# Side-chain swaps in a minibinder against an NTF2 family protein

A loop proline, with a phenylalanine and a tyrosine nearby, marks the binding site on this nuclear transport factor 2 (NTF2) family protein from Pseudomonadota. The binder is an 85-residue helical miniprotein. All structures and outcomes here are model predictions, untested by experiment.

Target sequence: MQNLPPVLVAYFDAANTQNVDAFVACFTPDAQVKDENSIHQGHENIAIWNRGVNKKYNCMHVVKSWDQTNGGADAGVEVSGTFPGSPVNLTFRFTLLDDKISALEIG

Starting binder: NHLPRRERRRLRRIINRIIRKIDRIRMKLFAFIKGEEADVNPADADPDDGEIDEIIARMTIPQAQIAWVILRLLKKLLIRILKLL

Predicted starting complex, target first:
């Protein structure tokens, strides 16, 4: 185990089990997610986004690598799902505040 | 960064329009692959929708899958270009 921060362990567990409430709980109330140039701001919009991804693509995430950054972590993640070309390797760039995710950019 | 501010704004608008079209086509392709109706916003109707639907209808599933992946990669490139403007 690579000592991934506990909130990020919770993030990927919630993502993989499609537990939207647990997923949203990982974020600060005003957190921002940027995915394919779309921005999802705040708990309500992050929940809508997560429910949509779960329904559409049924994704599973395997963390392959990660590095601690000055403000959080960058994770190399293998994402599989029903989308064409699955699986893909994506970089999840997390910014953390008070042990919660305040920003996430996936790309 | 080497372009005048006016030209950078114009290029951003053009690129964002292309990205929106890519998103619409990818939704149609994915729905076709799944045998479902595309969940596209009617308010975002594109003049090319009829032609696009006809092209997709003639595809095999593997062709549609390849097209979806190619459009994802093109979108990724366009997003990187936006970051440079």
């Amino acid at each position: 185990m690579q000592n991934l921060p506990p909130v990020l362990v919770a993030y990927f567990d919630a993502a993989n089990t499609q537990n939207v409430d647990a997923f949203v709980a990982c974020f600060t109330p005003d957190a921002q997610v940027k995915d394919e140039n779309s921005i999802h701001q705040g708990h309500e919009n992050i929940a809508i986004w997560n429910r949509g991804v779960n329904k559409k693509y049924n994704c599973m995430h395997v963390v392959k690598s990660w590095d601690q950054t000055n403000g959080g972590a960058d994770a190399g993640v293998e994402v599989s799902g029903t989308f064409p070309g699955s699986p893909v390797n994506l970089t999840f760039r997390f910014t953390l505040l008070d042990d919660k995710i305040s920003a996430l950019e996936i790309g | 960064n080497h372009l005048p501010r006016r030209e950078r704004r114009r290029l951003r608008r053009i690129i964002n329009r292309i990205i929106r079209k890519i998103d619409r086509i990818r939704m149609k392709l994915f729905a076709f692959i799944k045998g479902e109706e595309a969940d596209v916003n009617p308010a975002d109707a594109d003049p090319d929708d009829g032609e696009i639907d006809e092209i997709i209808a003639r595809m095999t599933i593997p062709q549609a899958q390849i097209a979806w992946v190619i459009l994802r990669l093109l979108k990724k490139l366009l997003i990187r270009i936006l970051k440079l403007l």

At the start, binder F30 on helix 1 and Q65, W68 and V69 on helix 3 gather around that proline, target P84. Binder R26 and K75 form salt bridges with target E36, and binder K83 pairs with target E105. Every swap is in the binder, and each mutant is built on the best design so far and compared with it.

## 1. Q65->E

Q65->E ranks better and is carried forward. Glutamine and glutamate both rest against target P84 from helix 3. The swap keeps the shape and adds a negative charge, but no new partner appears, so the contacts leave the gain unexplained.

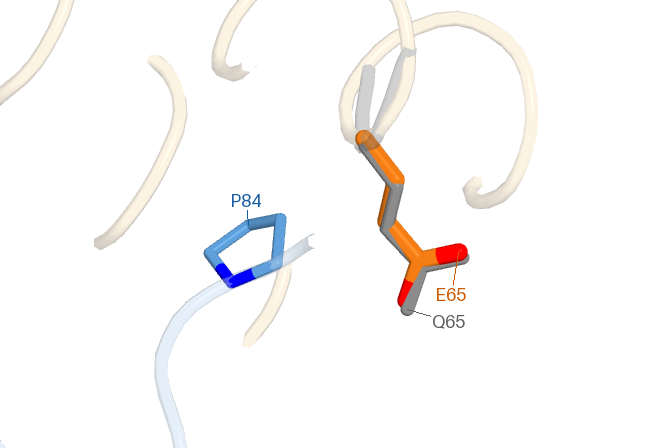
Q65->E beside target P84, with the old side chain gray, the new one orange and target residues blue. The close-ups each come from a single predicted structure, whose polar contacts are dashed; the description keeps to bonds found in a majority of the models.

## 2. R26->A + F30->M

R26->A + F30->M ranks far worse, and the model cannot place the binder reliably. Alanine cannot reproduce the salt bridge from R26 to target E36. Methionine replaces a rigid ring that covers target K56, Y57, T82 and P84 with a flexible chain. Either change on helix 1 could be responsible.

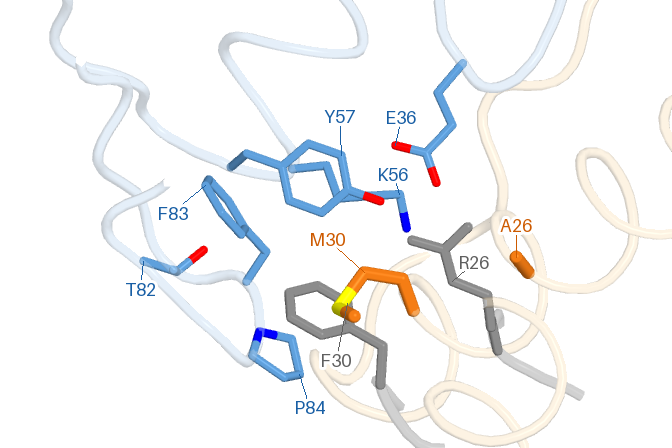
F30->M and R26->A with target E36, K56, Y57, T82, F83 and P84.

## 3. K34->R

K34->R leaves the ranking essentially unchanged and is not kept. The lysine on helix 1 only grazes target K56, and arginine grazes both K56 and T82. In this setting the longer side chain finds no firm partner.

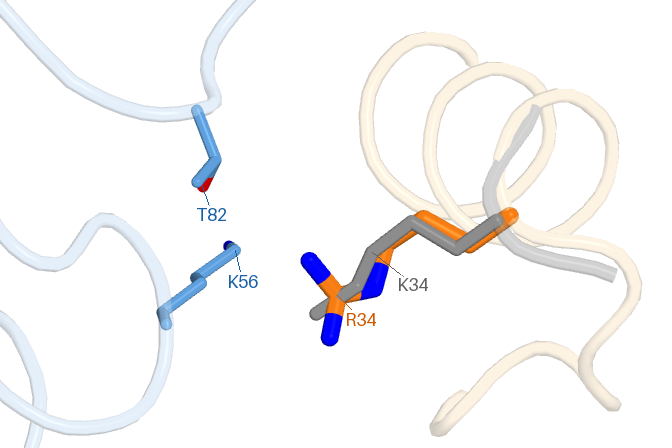
K34->R near target K56 and T82.

## 4. R26->N + L82->F

R26->N + L82->F is predicted to be very damaging. No dependable binding mode emerges. Asparagine is short and neutral, so it cannot form the salt bridge to target E36, while phenylalanine adds bulk where binder L82, on helix 3, just brushes target N37. Both mutants that remove the charge at 26 fare badly, though each carries a second swap.

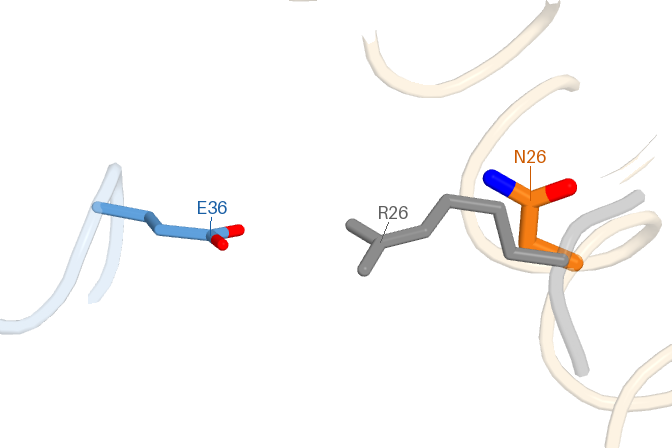
R26->N beside target E36.

## 5. I33->F + E65->M + V69->I + R72->K

I33->F + E65->M + V69->I + R72->K ranks far worse, with the binder's placement uncertain. Binder I33, E65 and V69 all border target P84, and R72 lightly touches target E36, V88 and L90. Enlarging both 33 and 69 may crowd the proline, but no single swap can be blamed.

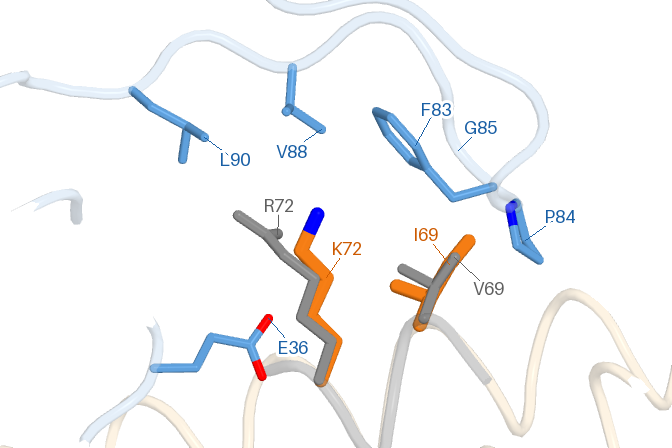
R72->K and V69->I laid onto the earlier design's pose, with target E36, F83, P84, G85, V88 and L90.

## 6. R26->K + F30->L + K34->R + K76->R

Predicted affinity is higher with R26->K + F30->L + K34->R + K76->R, and this mutant becomes the best design so far. Binder R34 now hydrogen-bonds to the backbone of target K56 and T82 and to the T82 side chain. Binder L30 keeps target K56 and Y57 but gives up T82 and P84.

Binder K26 only skims target E36, and R76 on helix 3 comes within light reach of target L90 and G107. Elsewhere, binder N16 hydrogen-bonds to target N37, binder M27 meets target K56, and binder R72 settles against target V88.

Since K34->R alone changes little, the smaller leucine may be making room for arginine near target T82. The credit still belongs to the set.

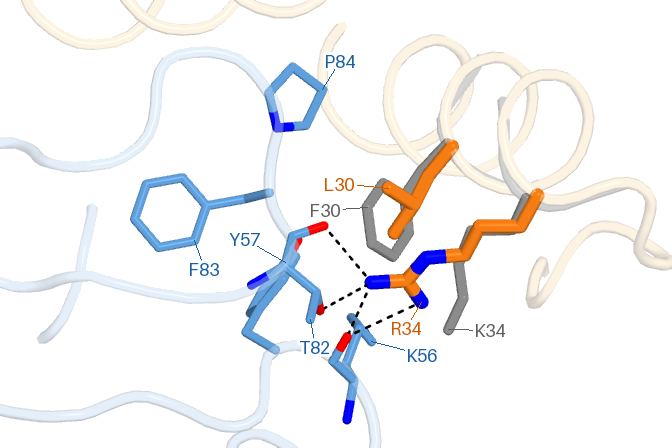
F30->L and K34->R with target K56, Y57, T82, F83 and P84.

## 7. L30->Q + R76->S

L30->Q + R76->S drops far down the ranking and yields no trustworthy complex. Glutamine puts a polar amide where leucine lies against target Y57 and K56, and serine shortens a side chain that only just reaches target L90 and G107. Losing the nonpolar contact seems the likelier cause, but the swaps are not separated.

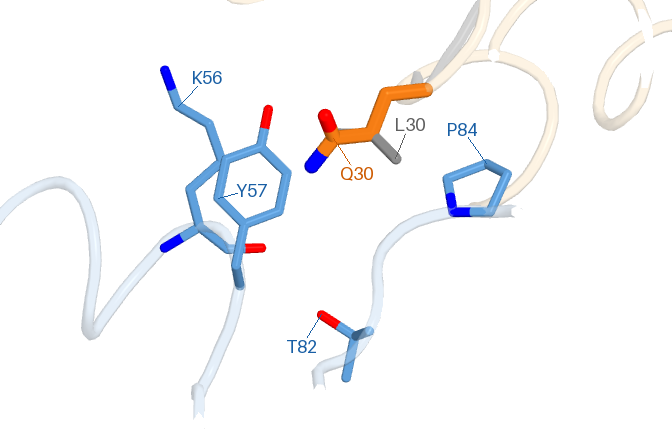
L30->Q laid onto the earlier design's pose, with target K56, Y57, T82 and P84.

## 8. I33->F + L82->A

For I33->F + L82->A, predicted affinity is much lower. The model again settles on no convincing arrangement. Both original residues are marginal to the interface, binder I33 by target P84 and binder L82 by target N37. The ring may not fit, or these residues may support the binder's own fold.

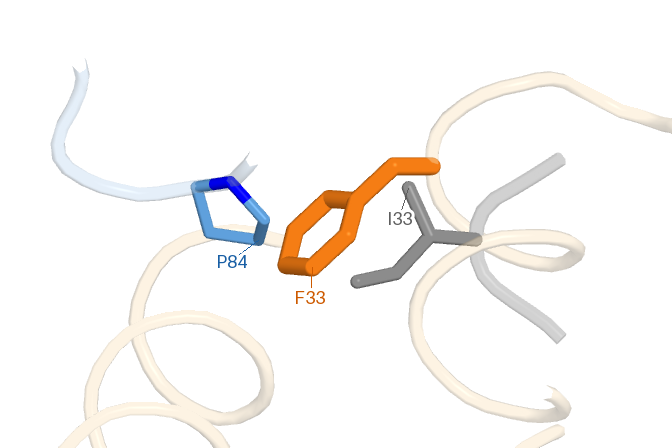
I33->F beside target P84.

## 9. R34->L

R34->L ranks far worse. Leucine has no hydrogen-bond donor in its side chain, and it exchanges the arginine's bonds to target K56 and T82 for no lasting contact. As a lone swap, it shows that position 34 now matters greatly to the prediction.

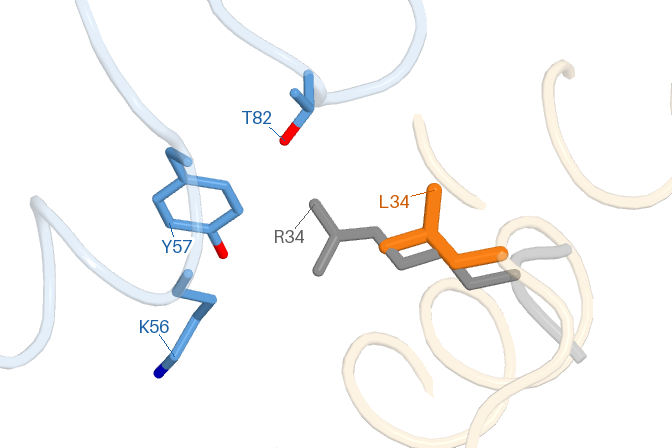
R34->L with target K56, Y57 and T82.

## 10. R34->L + W68->F + V69->L + K83->R

R34->L + W68->F + V69->L + K83->R is predicted to be severely damaging, and the binder's position is unresolved. The swaps shrink the ring that spans target Y57, F83 and P84, enlarge the valine beside P84, and alter the partner of target E105. Because R34->L is very costly alone, little can be learned about the other three.

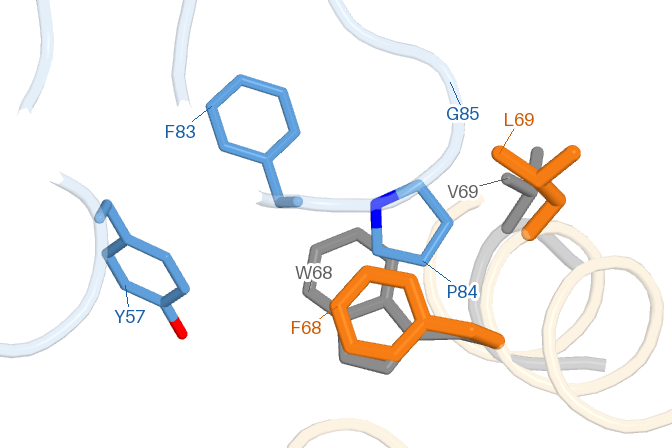
W68->F and V69->L with target Y57, F83, P84 and G85.

## 11. M27->D + R72->F

M27->D + R72->F is predicted to be advantageous, and both swaps are carried forward. On helix 1, aspartate turns a simple contact with target K56 into a salt bridge. On helix 3, phenylalanine keeps the contact with target V88, offering a nonpolar ring to a nonpolar strand residue.

Binder K26 also gains a salt bridge to target E36, and binder R76 hydrogen-bonds to the backbone of target G107. Both swaps make chemical sense, though their shares of the gain are unknown.

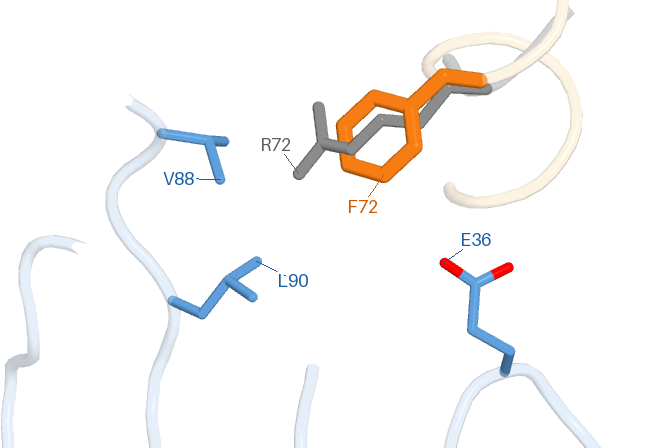
R72->F with target E36, V88 and L90.

## 12. R34->Q

Predicted affinity is lower with R34->Q. Glutamine can donate hydrogen bonds, but here it makes only glancing contact with target K56 and T82. Polarity alone seems insufficient without arginine's reach or charge.

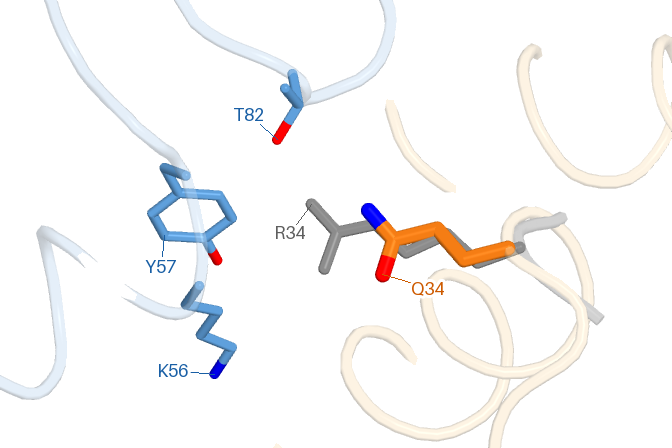
R34->Q with target K56, Y57 and T82.

## 13. L30->I + I33->D

L30->I + I33->D ranks much worse. Isoleucine leaves target K56 and lies against Y57, F83 and P84, while aspartate presses a charge against that nonpolar proline.

The changes spread: binder K26 loses its salt bridge to target E36, binder W68 loses target Y57, binder V69 slides from target P84 to G85, and binder F72 picks up target L90. The pair appears to shift how both helices sit.

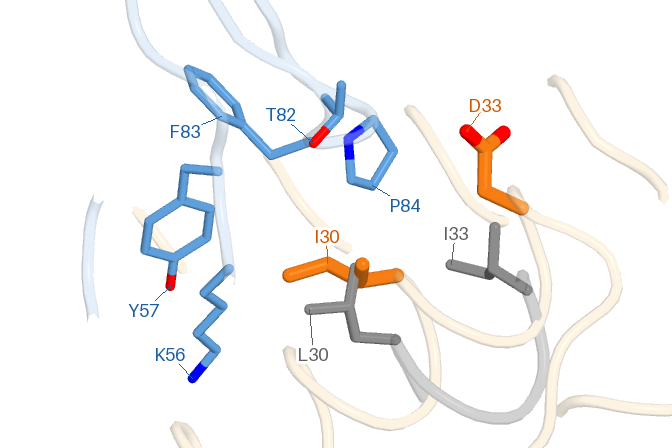
L30->I and I33->D with target K56, Y57, T82, F83 and P84.

## 14. R34->K + K75->A

R34->K + K75->A is predicted to be highly damaging. Lysine at 34 still bonds to the backbone of target K56 and the side chain of T82, but misses the T82 backbone. Alanine at 75, on helix 3, gives up the salt bridge, backbone hydrogen bond and close packing with target E36. That looks like the larger loss.

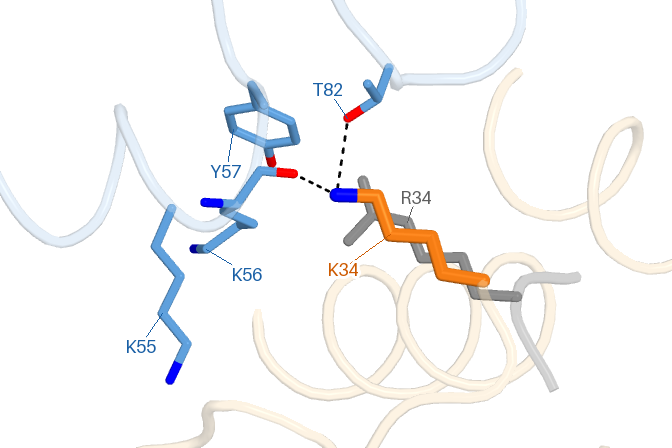
R34->K with target K55, K56, Y57 and T82.

## 15. I19->A + K75->I + L82->F + K83->E

I19->A + K75->I + L82->F + K83->E ranks far below the best design so far. Binder I75 still touches target E36 but cannot make the lysine's polar bonds. Binder E83 escapes a like charge at target R93, only to face another at target E105, its former salt-bridge partner.

Binder A19 sits closer against target N37, while binder F82 loses touch with it. The lost charge pairs are a plausible cause, although neither is isolated.

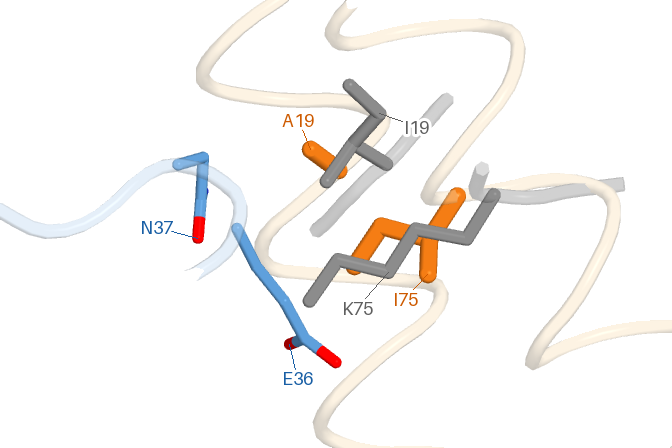
K75->I and I19->A with target E36 and N37.

## 16. L30->I + R34->N

Predicted affinity is far lower for L30->I + R34->N. Isoleucine again leaves target K56, this time for Y57 and P84, and the short asparagine holds no stable contact. Binder R76 also loses its bond to target G107. Losing R34 could account for the drop, so the effect of isoleucine remains uncertain.

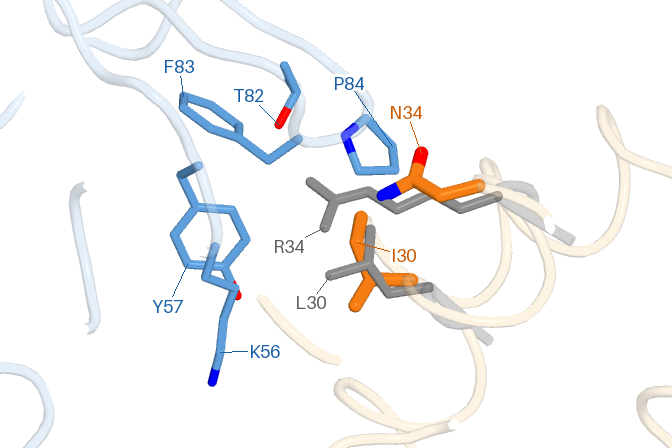
L30->I and R34->N with target K56, Y57, T82, F83 and P84.

## 17. R34->I

R34->I also ranks far worse. Like leucine, isoleucine cannot hydrogen-bond to target K56 or T82 and finds no substitute contact. Binder K83 no longer sits near the like charge of target R93, but any relief is evidently too small to compensate.

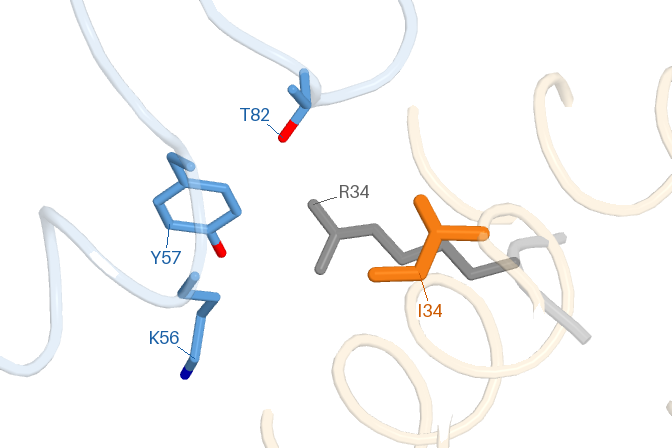
R34->I with target K56, Y57 and T82.

## 18. R34->K

R34->K ranks worse. Lysine keeps the charge and the bonds to the target's K56 backbone and T82 side chain, but lacks the one to the T82 backbone. Arginine's broad guanidinium group probably bridges these acceptors better. The drop is smaller than in mutant 14, which implicates K75->A in the extra loss there.

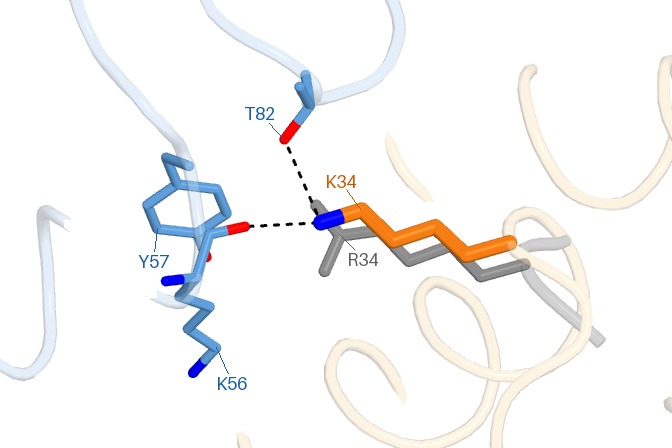
R34->K with target K56, Y57 and T82.

## The final design

Mutant 11 is the overall best. It ranks far better than the start, with a confidently predicted interface, and carries R26->K + M27->D + F30->L + K34->R + Q65->E + R72->F + K76->R.

Final binder: NHLPRRERRRLRRIINRIIRKIDRIKDKLLAFIRGEEADVNPADADPDDGEIDEIIARMTIPQAEIAWVILFLLKRLLIRILKLL

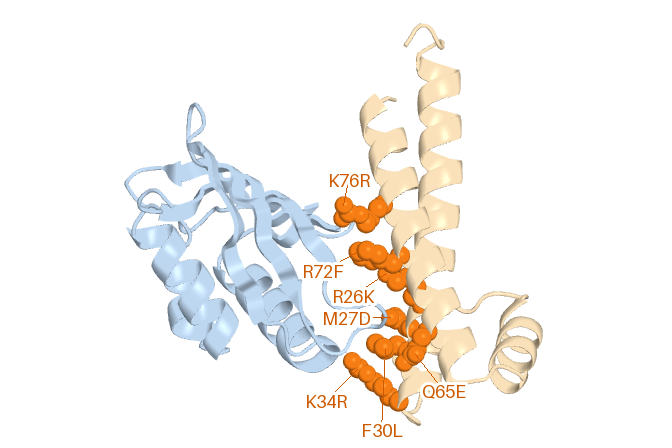
The whole final complex, with the target pale blue, the binder pale orange and the side chains that differ from the start as orange spheres.

## What this target wants

The predictions most clearly favor arginine at binder 34, bridging target K56 and T82, once the swaps of mutant 6 are in place. Lysine and glutamine rank worse there, and leucine and isoleucine far worse.

They also favor positive charges around target E36, especially lysine at binder 75 and, less certainly, at 26. In the best design, binder D27 pairs with target K56 and binder K83 with target E105, while binder N16 and R76 hydrogen-bond to target N37 and G107.

The nonpolar surface is covered by binder L30 and W68 at target Y57, binder W68 and V69 at target P84, and binder F72 at target V88. Support for these comes from contacts and combined swaps. Glutamate is favored over glutamine at binder 65, for no evident reason.

The predictions argue against short or nonpolar side chains at binder 34 and against removing the charge at 75. More tentatively, since they appear only in combinations, avoid a neutral residue at 26, glutamine or isoleucine at 30, a ring or an acid at 33, and an acid at 83.